The surface this nanobody covers on AF_1994, an uncharacterized protein from Archaeoglobus fulgidus, combines hydrophobic patches on helices with loops bearing aromatic and acidic side chains. All structures and binding outcomes here are computed, so experiments might show something different.

Target sequence: SVTVGHTTVYYTNVPDAKAEVLAGYLQEEFGFTSDTDILLSMSGNEYEVRIPSSYSSPSEVEESFKVYFALLASRVSEEVFFGSPVKLVLVTHQNDELFAVKNQYSFEKAGRVFVYFKGVDREQAFNLANYLESLVGENYDWDVIFEQSEGVYHVVPFVGINDASELTPEMENSYQSMATELEDVLGGDVVVHLVNFEGYEVAAFEG

Starting nanobody: QGQLVESGGGLVQPGGSLRLSCADAGSTFSSYYMAWYRQAPGKERELVARITSGDSTNYADFVKGRFTISRDNAKSTLYLQMNSLKPEDTAMYYCARTKYSGSSFGYDYWGQGTRVTVSA

In silico complex, binder last:
């Protein structure tokens, strides 16, 4: 096993160095203050990470946490395992499975702007991350999904509003300007889709 | 975007009031909620109140109408008005930028906290 702070990783068929990186990553991500045992294994080409929680049943797990956990799987895949397939499993203290996700995106970042991308070049994801960081600064938390389908770039920033009734004229103007500017940055047609933290779209802006 | 700095804690008698403040940079693109959490000695950190960028609010059940979360965008300041304080409200109170729920995990960007003590 390997320990960083309060995070201990027990592992099989995984190099010591990767287990240590995972322990450090999860310690920083979750800020565990009580000793927490993580199980790490590899089967075939997929890493499985079992993360204990105080939840007792699947119905206790909030929808917004499931969205977060799915994005975390992509970050762990990229940041710890160099893009390898990852399955994150949320478990009880008795190691009973509550919820599982697999990474669905590649990942780039600039400051604290996190871009989860699929079907686009890494250079474009990097350009998007840098553009957004230039607007908000290096310490601004922002999760953004970035995809392309049928020749259109879909940029999906998460926002802290519940629904469209909370949009202000200032937000509308800012996101419309963003959609327009992104067509030059990305070199194609863009739609910006605002989603809340439960994953529901609350507005869209065509470039 | 600045550091989160809480203030306004202190010692108060049961039934008293306090107003907590949190200095923060404004939110140009509204990419997170603001929240207050608390942690009593030996207990897990728990959500007290959350506010969206559109001023929609959520409160923990234990609040029961005694606390009010609000913000002043011109001053980039978050507030928690606490009335009818009880000894069980004694805790460190933290301002947070939060995106996802999951009160058992500390995923968010946190301030350093301000201590609230409610005792006779």

Numbering runs sequentially along each chain, without an antibody scheme. Initially, the binder's CDR1 loop lies against target Tyr140 and Trp142, CDR2 meets Gly160 and Glu166, and CDR3 stretches from Asp143 to Phe30. Each round modifies the parent, meaning the best design so far.

Q: Round 1. True or false: F29Y/K99R would boost predicted affinity.

A: False; it stays about level, and the parent is kept. Binder Tyr29 fills the same pocket as phenylalanine, among target Leu135, Val136, Trp142, Tyr175 and Met178, and its hydroxyl adds no hydrogen bond. Binder Arg99 keeps lysine's salt bridge to target Asp143 and adds one to Asp141, but approaches the target's positive Arg112. Binder Tyr100 also loses its hydrogen bond to Asp143, so gains and losses may cancel.

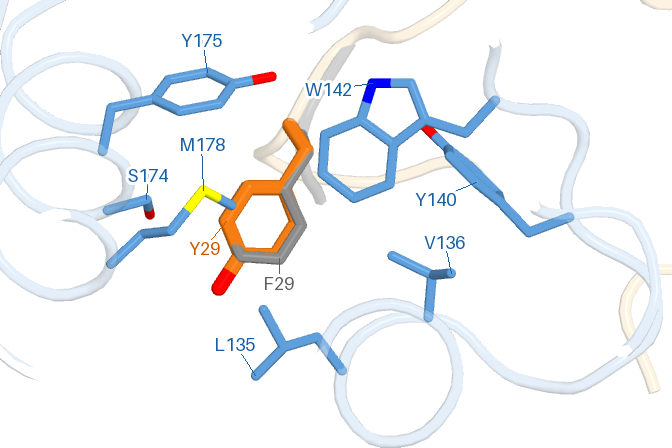
F29Y is shown with the old side chain gray, the new one orange and target residues, including Trp142 and Tyr175, blue. Here and below, any dashes link polar atoms that lie close in one sampled model; the text counts only contacts that most of the models share.

Q: Round 2 introduces T28P/S101P. What happens to binding?

A: Predicted binding increases slightly, making this the parent. Binder Thr28 has no stable contact, whereas Pro28 rests against target Val136 and Tyr140. Binder Pro101 trades serine's side-chain hydrogen bond to target Ser64 for packing, while keeping the backbone bond. Proline restricts backbone motion and may steady these loops, though neither substitution is tested alone.

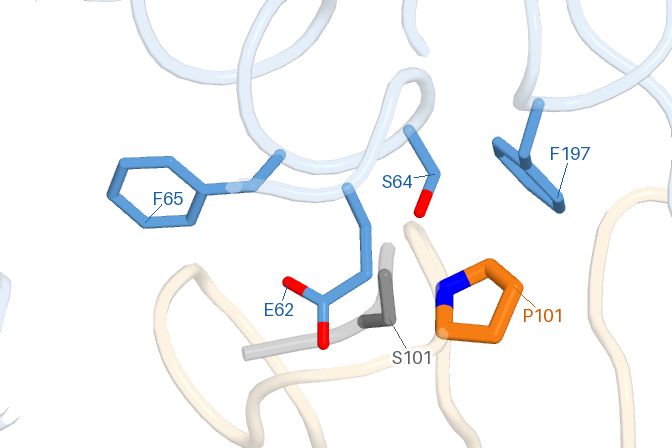
S101P is shown with target Glu62, Ser64, Phe65 and Phe197.

Q: Round 3. Would Y33L/S53Y/G54M/F105M make a stronger or weaker binder?

A: Far weaker, by prediction, so the parent stays. In the parent, binder Tyr33 contacts target Gly160, Asn162 and Phe197, and binder Phe105 meets target Phe30 and Phe65. Binder Ser53 shares a backbone hydrogen bond with Gly160, while neighboring Gly54 only grazes the target. Removing two rings and crowding CDR2 could both hurt, but the variant cannot be placed reliably enough to tell.

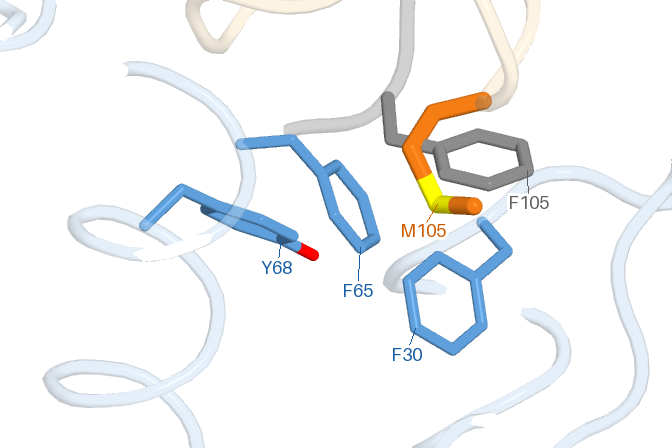
F105M is shown with target Phe30, Phe65 and Tyr68.

Q: Round 4. Is P28T/T98V/K99R likely to hurt the interaction?

A: Yes, the predicted loss is large, and the parent is unchanged. The substitutions replace binder Pro28, which lies against target Val136 and Tyr140; binder Thr98, which lacks a lasting contact; and binder Lys99, which pairs with target Asp143. The last two are chemically modest changes, and with no trustworthy model of the complex, contacts cannot explain the drop.

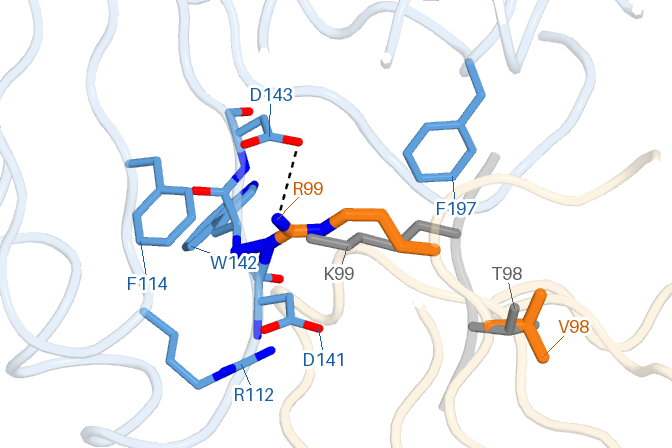
T98V/K99R is shown with target Arg112, Asp141, Asp143 and Phe197.

Q: Round 5. Tighter or looser binding after P28V/S30T/Y100V/F105V?

A: Much looser binding is predicted, and the variant is dropped. The parent's Tyr100 touches target Val67, Tyr68, Phe158 and Phe197 and hydrogen-bonds to Asp143, while its Phe105 meets two target rings. Valine probably lacks the reach for either role. However, binder Pro28 and Ser30 also contact the target, and the variant's placement is too uncertain to assign blame.

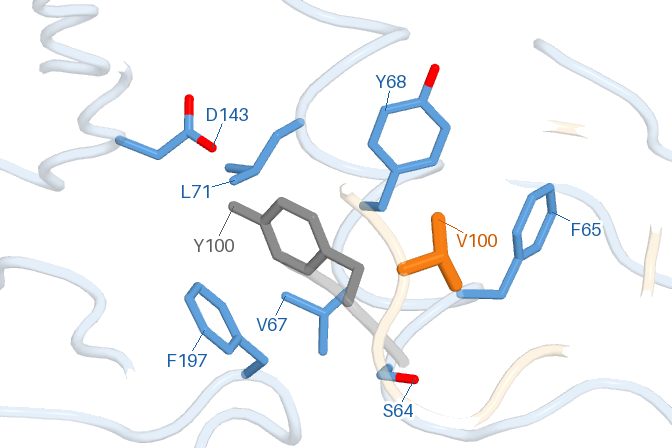
Y100V is shown with target Val67, Tyr68, Asp143 and Phe197.

Q: Round 6. True or false: P28T/T98V/K99R/Y107T would raise affinity.

A: True, predicted affinity rises, giving a new parent. Binder Thr28 exchanges proline's contacts for packing against target Glu170 and a hydrogen bond to Ser174. Binder Val98 skims target Phe197, and binder Arg99 keeps the Asp143 salt bridge. Binder Thr107 touches target Tyr68, whereas the parent's tyrosine touches Phe114. Only Y107T separates this design from round 4, so it makes the difference in this background, perhaps because a smaller side chain lets CDR3 settle.

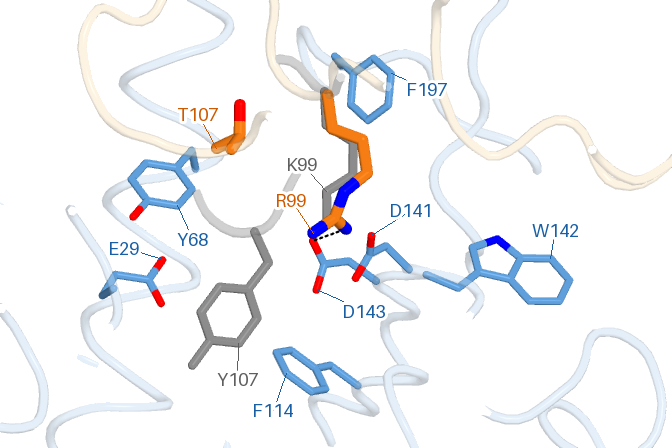
K99R/Y107T is shown with target Tyr68, Phe114, Asp141 and Asp143.

Q: Round 7 brings in P101S/S104R/T107M. How does binding respond?

A: Modelled binding decreases, so the parent remains. Binder Arg104 gains a salt bridge to target Glu60 that serine lacks, and binder Ser101 swaps proline's contact with target Phe197 for a hydrogen bond to Glu62. Yet binder Met107 loses target Tyr68, and binder Tyr100 loses target Val67 and Leu71. The lost packing may outweigh the polar gains.

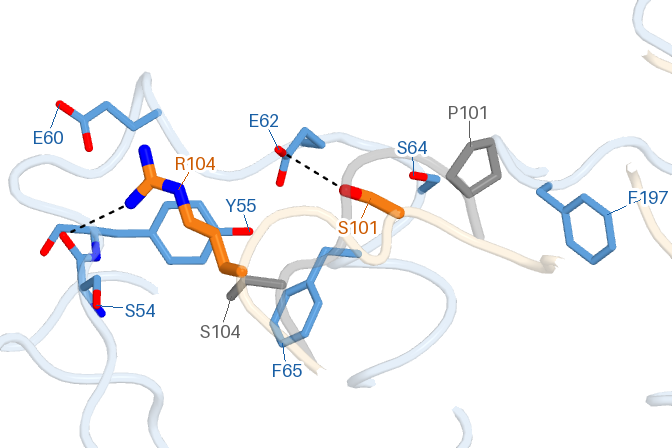
P101S/S104R is shown with target Tyr55, Glu60, Glu62 and Ser64.

Q: Round 8. With S27D/P101S/S104R, is the binder stronger or weaker?

A: Weaker in the prediction, and nothing carries forward. Binder Asp27 adds a hydrogen bond to target Tyr140, but binder Ser30 loses its own to that residue, and binder Thr28 leaves target Glu170 and Ser174. In CDR3, Ser101 again gives up target Phe197, while Arg104 finds no steady partner to compensate.

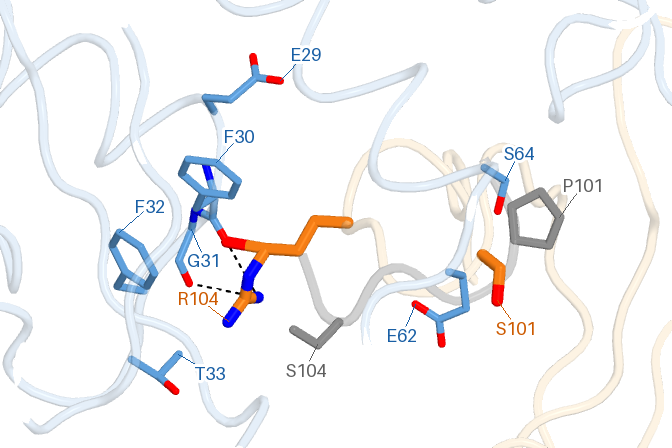
P101S/S104R is shown with target Phe30, Glu62 and Ser64, with the old binder overlaid on the new pose.

Q: Round 9. Would S104R alone be expected to harm the interaction?

A: Yes, predicted binding suffers, and the parent stands. Like serine, binder Arg104 only brushes target Ser54 and Tyr55. Elsewhere, binder Ser56 loses its hydrogen bonds to target Glu166, and binder Tyr100 loses target Leu71. The local contacts do not explain these distant losses.

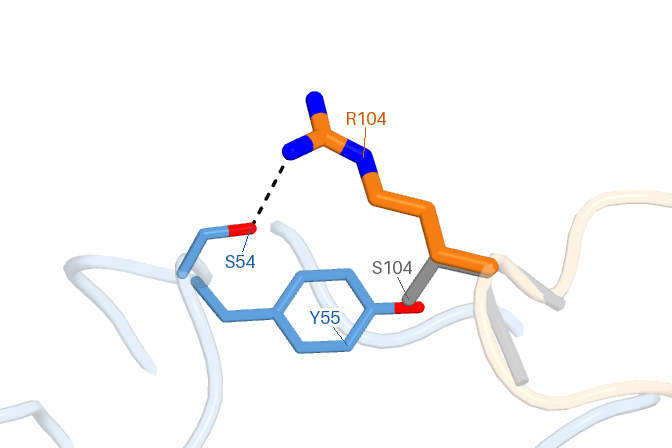
S104R is shown with target Ser54 and Tyr55.

Q: Round 10. Tighter or looser after S104R/G106T?

A: Looser, as computed, so the parent is retained. Binder Arg104 now hydrogen-bonds to target Ser54, lies against Tyr55 and pairs with Glu60. Binder Thr106, unlike glycine, bonds to the backbone of target Phe30. Meanwhile, the binder's Thr28, Ser56 and Tyr100 each lose a contact, suggesting that attractive local gains can carry costs elsewhere.

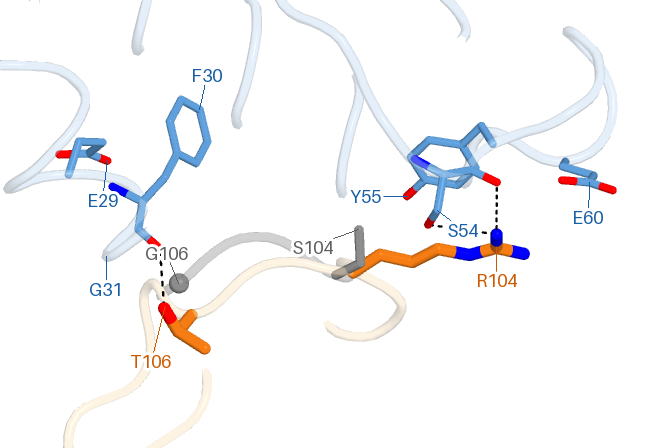
S104R/G106T is shown with target Phe30, Ser54, Tyr55 and Glu60.

Q: Round 11. True or false: T28P/G102S/S104R would improve affinity.

A: True, predicted affinity goes up, and this becomes the parent. Binder Pro28 packs against target Glu170 and Ser174, giving up threonine's hydrogen bond. Binder Ser102 hydrogen-bonds to target Tyr55 and touches Phe65, where glycine makes little contact. Binder Arg104 engages target Ser54, Tyr55 and Glu60, but it also does so in round 10, so those contacts are insufficient alone. Comparison with round 9 points to the binder's Pro28, Ser102 or both; Ser102 may help organize the loop around the arginine.

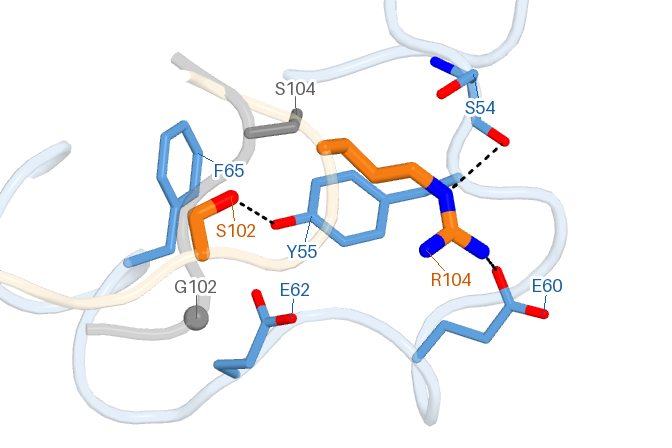
G102S/S104R is shown with target Ser54, Tyr55, Glu60 and Phe65.

Q: Round 12 introduces P101A/S102G/R104S. What becomes of binding?

A: Predicted binding decreases sharply, and the parent stays. Binder Ala101 keeps the backbone bond to target Ser64 but touches Glu62 instead of Phe197. Binder Gly102 and Ser104 make no lasting contacts, surrendering their hold around target Tyr55 and Glu60. That loss plausibly matters, although removing proline may contribute too.

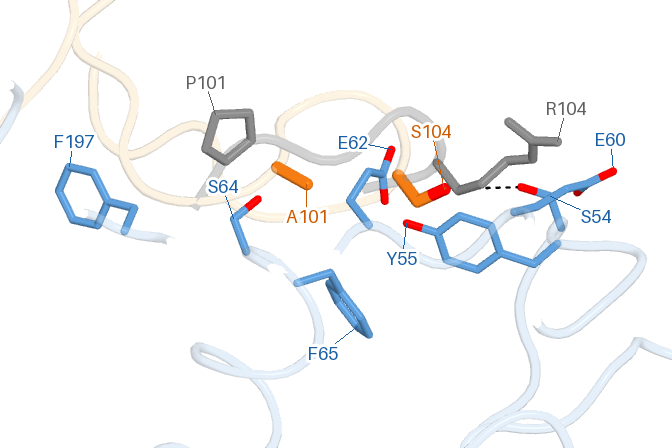
P101A/R104S is shown with target Tyr55, Glu60, Ser64 and Phe197.

Q: Round 13. If P28I/F105Y were made, would the binder be stronger or weaker?

A: It is predicted to be weaker and is not kept. Binder Ile28 touches the same target residues as proline. Binder Tyr105 gains hydrogen bonds to the backbone of target Pro52 and Ser53 but loses phenylalanine's packing against target Phe30 and Leu90. The hydroxyl may draw the ring away from this hydrophobic patch, though its effect is not isolated.

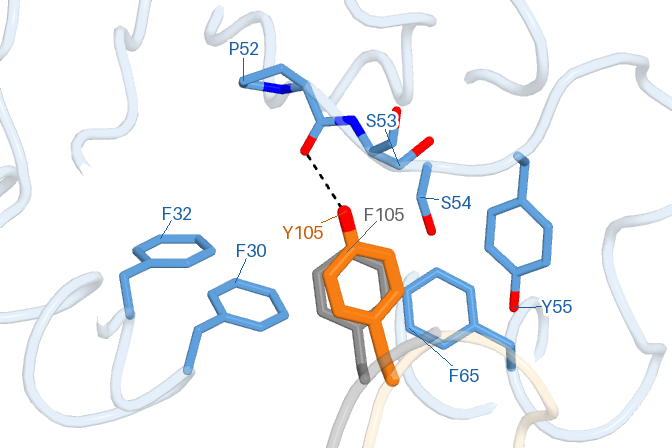
F105Y is shown with target Phe30, Pro52, Ser53, Tyr55 and Phe65.

Q: Round 14. Is S27D/S103D/G106T likely to hurt binding?

A: No, predicted binding stays about the same, and the parent is kept. Binder Asp27 exchanges packing against target Tyr140 for a hydrogen bond. Binder Asp103 keeps the backbone bond to target Glu62 but loses serine's side-chain bond and brings two negative charges together. Binder Thr106 scarcely reaches target Phe30. New contacts from binder Pro28 and Phe29 to target Tyr140 may offset the costs.

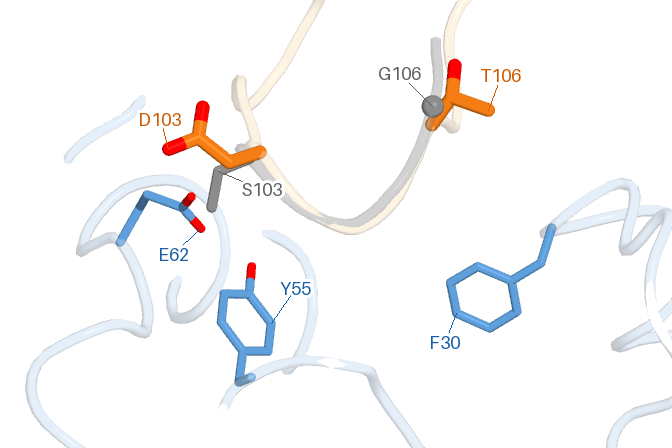
S103D/G106T is shown with target Phe30, Tyr55 and Glu62.

The best design comes from round 11. It carries T28P/T98V/K99R/S101P/G102S/S104R/Y107T and is predicted to bind far better than the start, with a confidently modelled interface.

Final nanobody: QGQLVESGGGLVQPGGSLRLSCADAGSPFSSYYMAWYRQAPGKERELVARITSGDSTNYADFVKGRFTISRDNAKSTLYLQMNSLKPEDTAMYYCARVRYPSSRFGTDYWGQGTRVTVSA

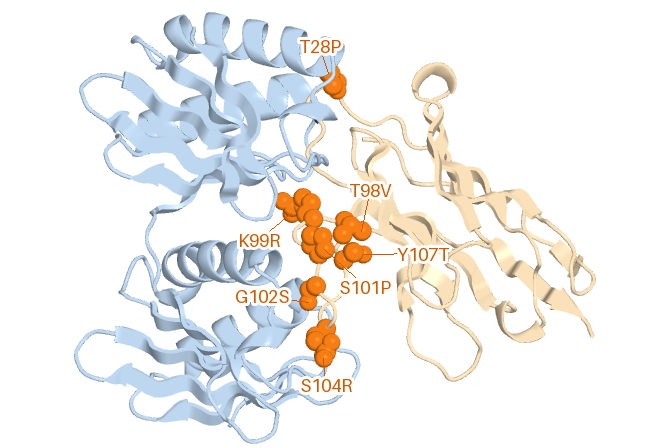
The final complex shows the target in pale blue and the binder in pale orange, with side chains that differ from the start as orange spheres.

Against this target, the predictions favor three aromatic anchors on the binder: Phe29 in the pocket by target Trp142, where tyrosine also appears to fit; Tyr100 between target Tyr68 and Asp143; and Phe105 against target Phe30, Phe65 and Leu90. Small polar binder residues at 30, 31, 52, 53 and 56 supply hydrogen bonds around target Tyr140, Gly160 and Glu166, and a positive side chain at binder position 99 pairs with target Asp143.

The predictions also favor binder prolines at 28 and 101, and threonine at 107 alongside Val98 and Arg99. Binder Arg104 can reach target Glu60, but features in an improvement only with Pro28 and Ser102. They disfavor combinations that strip the anchoring rings, enlarge binder positions 53 and 54, or add a hydroxyl at 105, as well as new polar contacts gained at the expense of hydrophobic packing.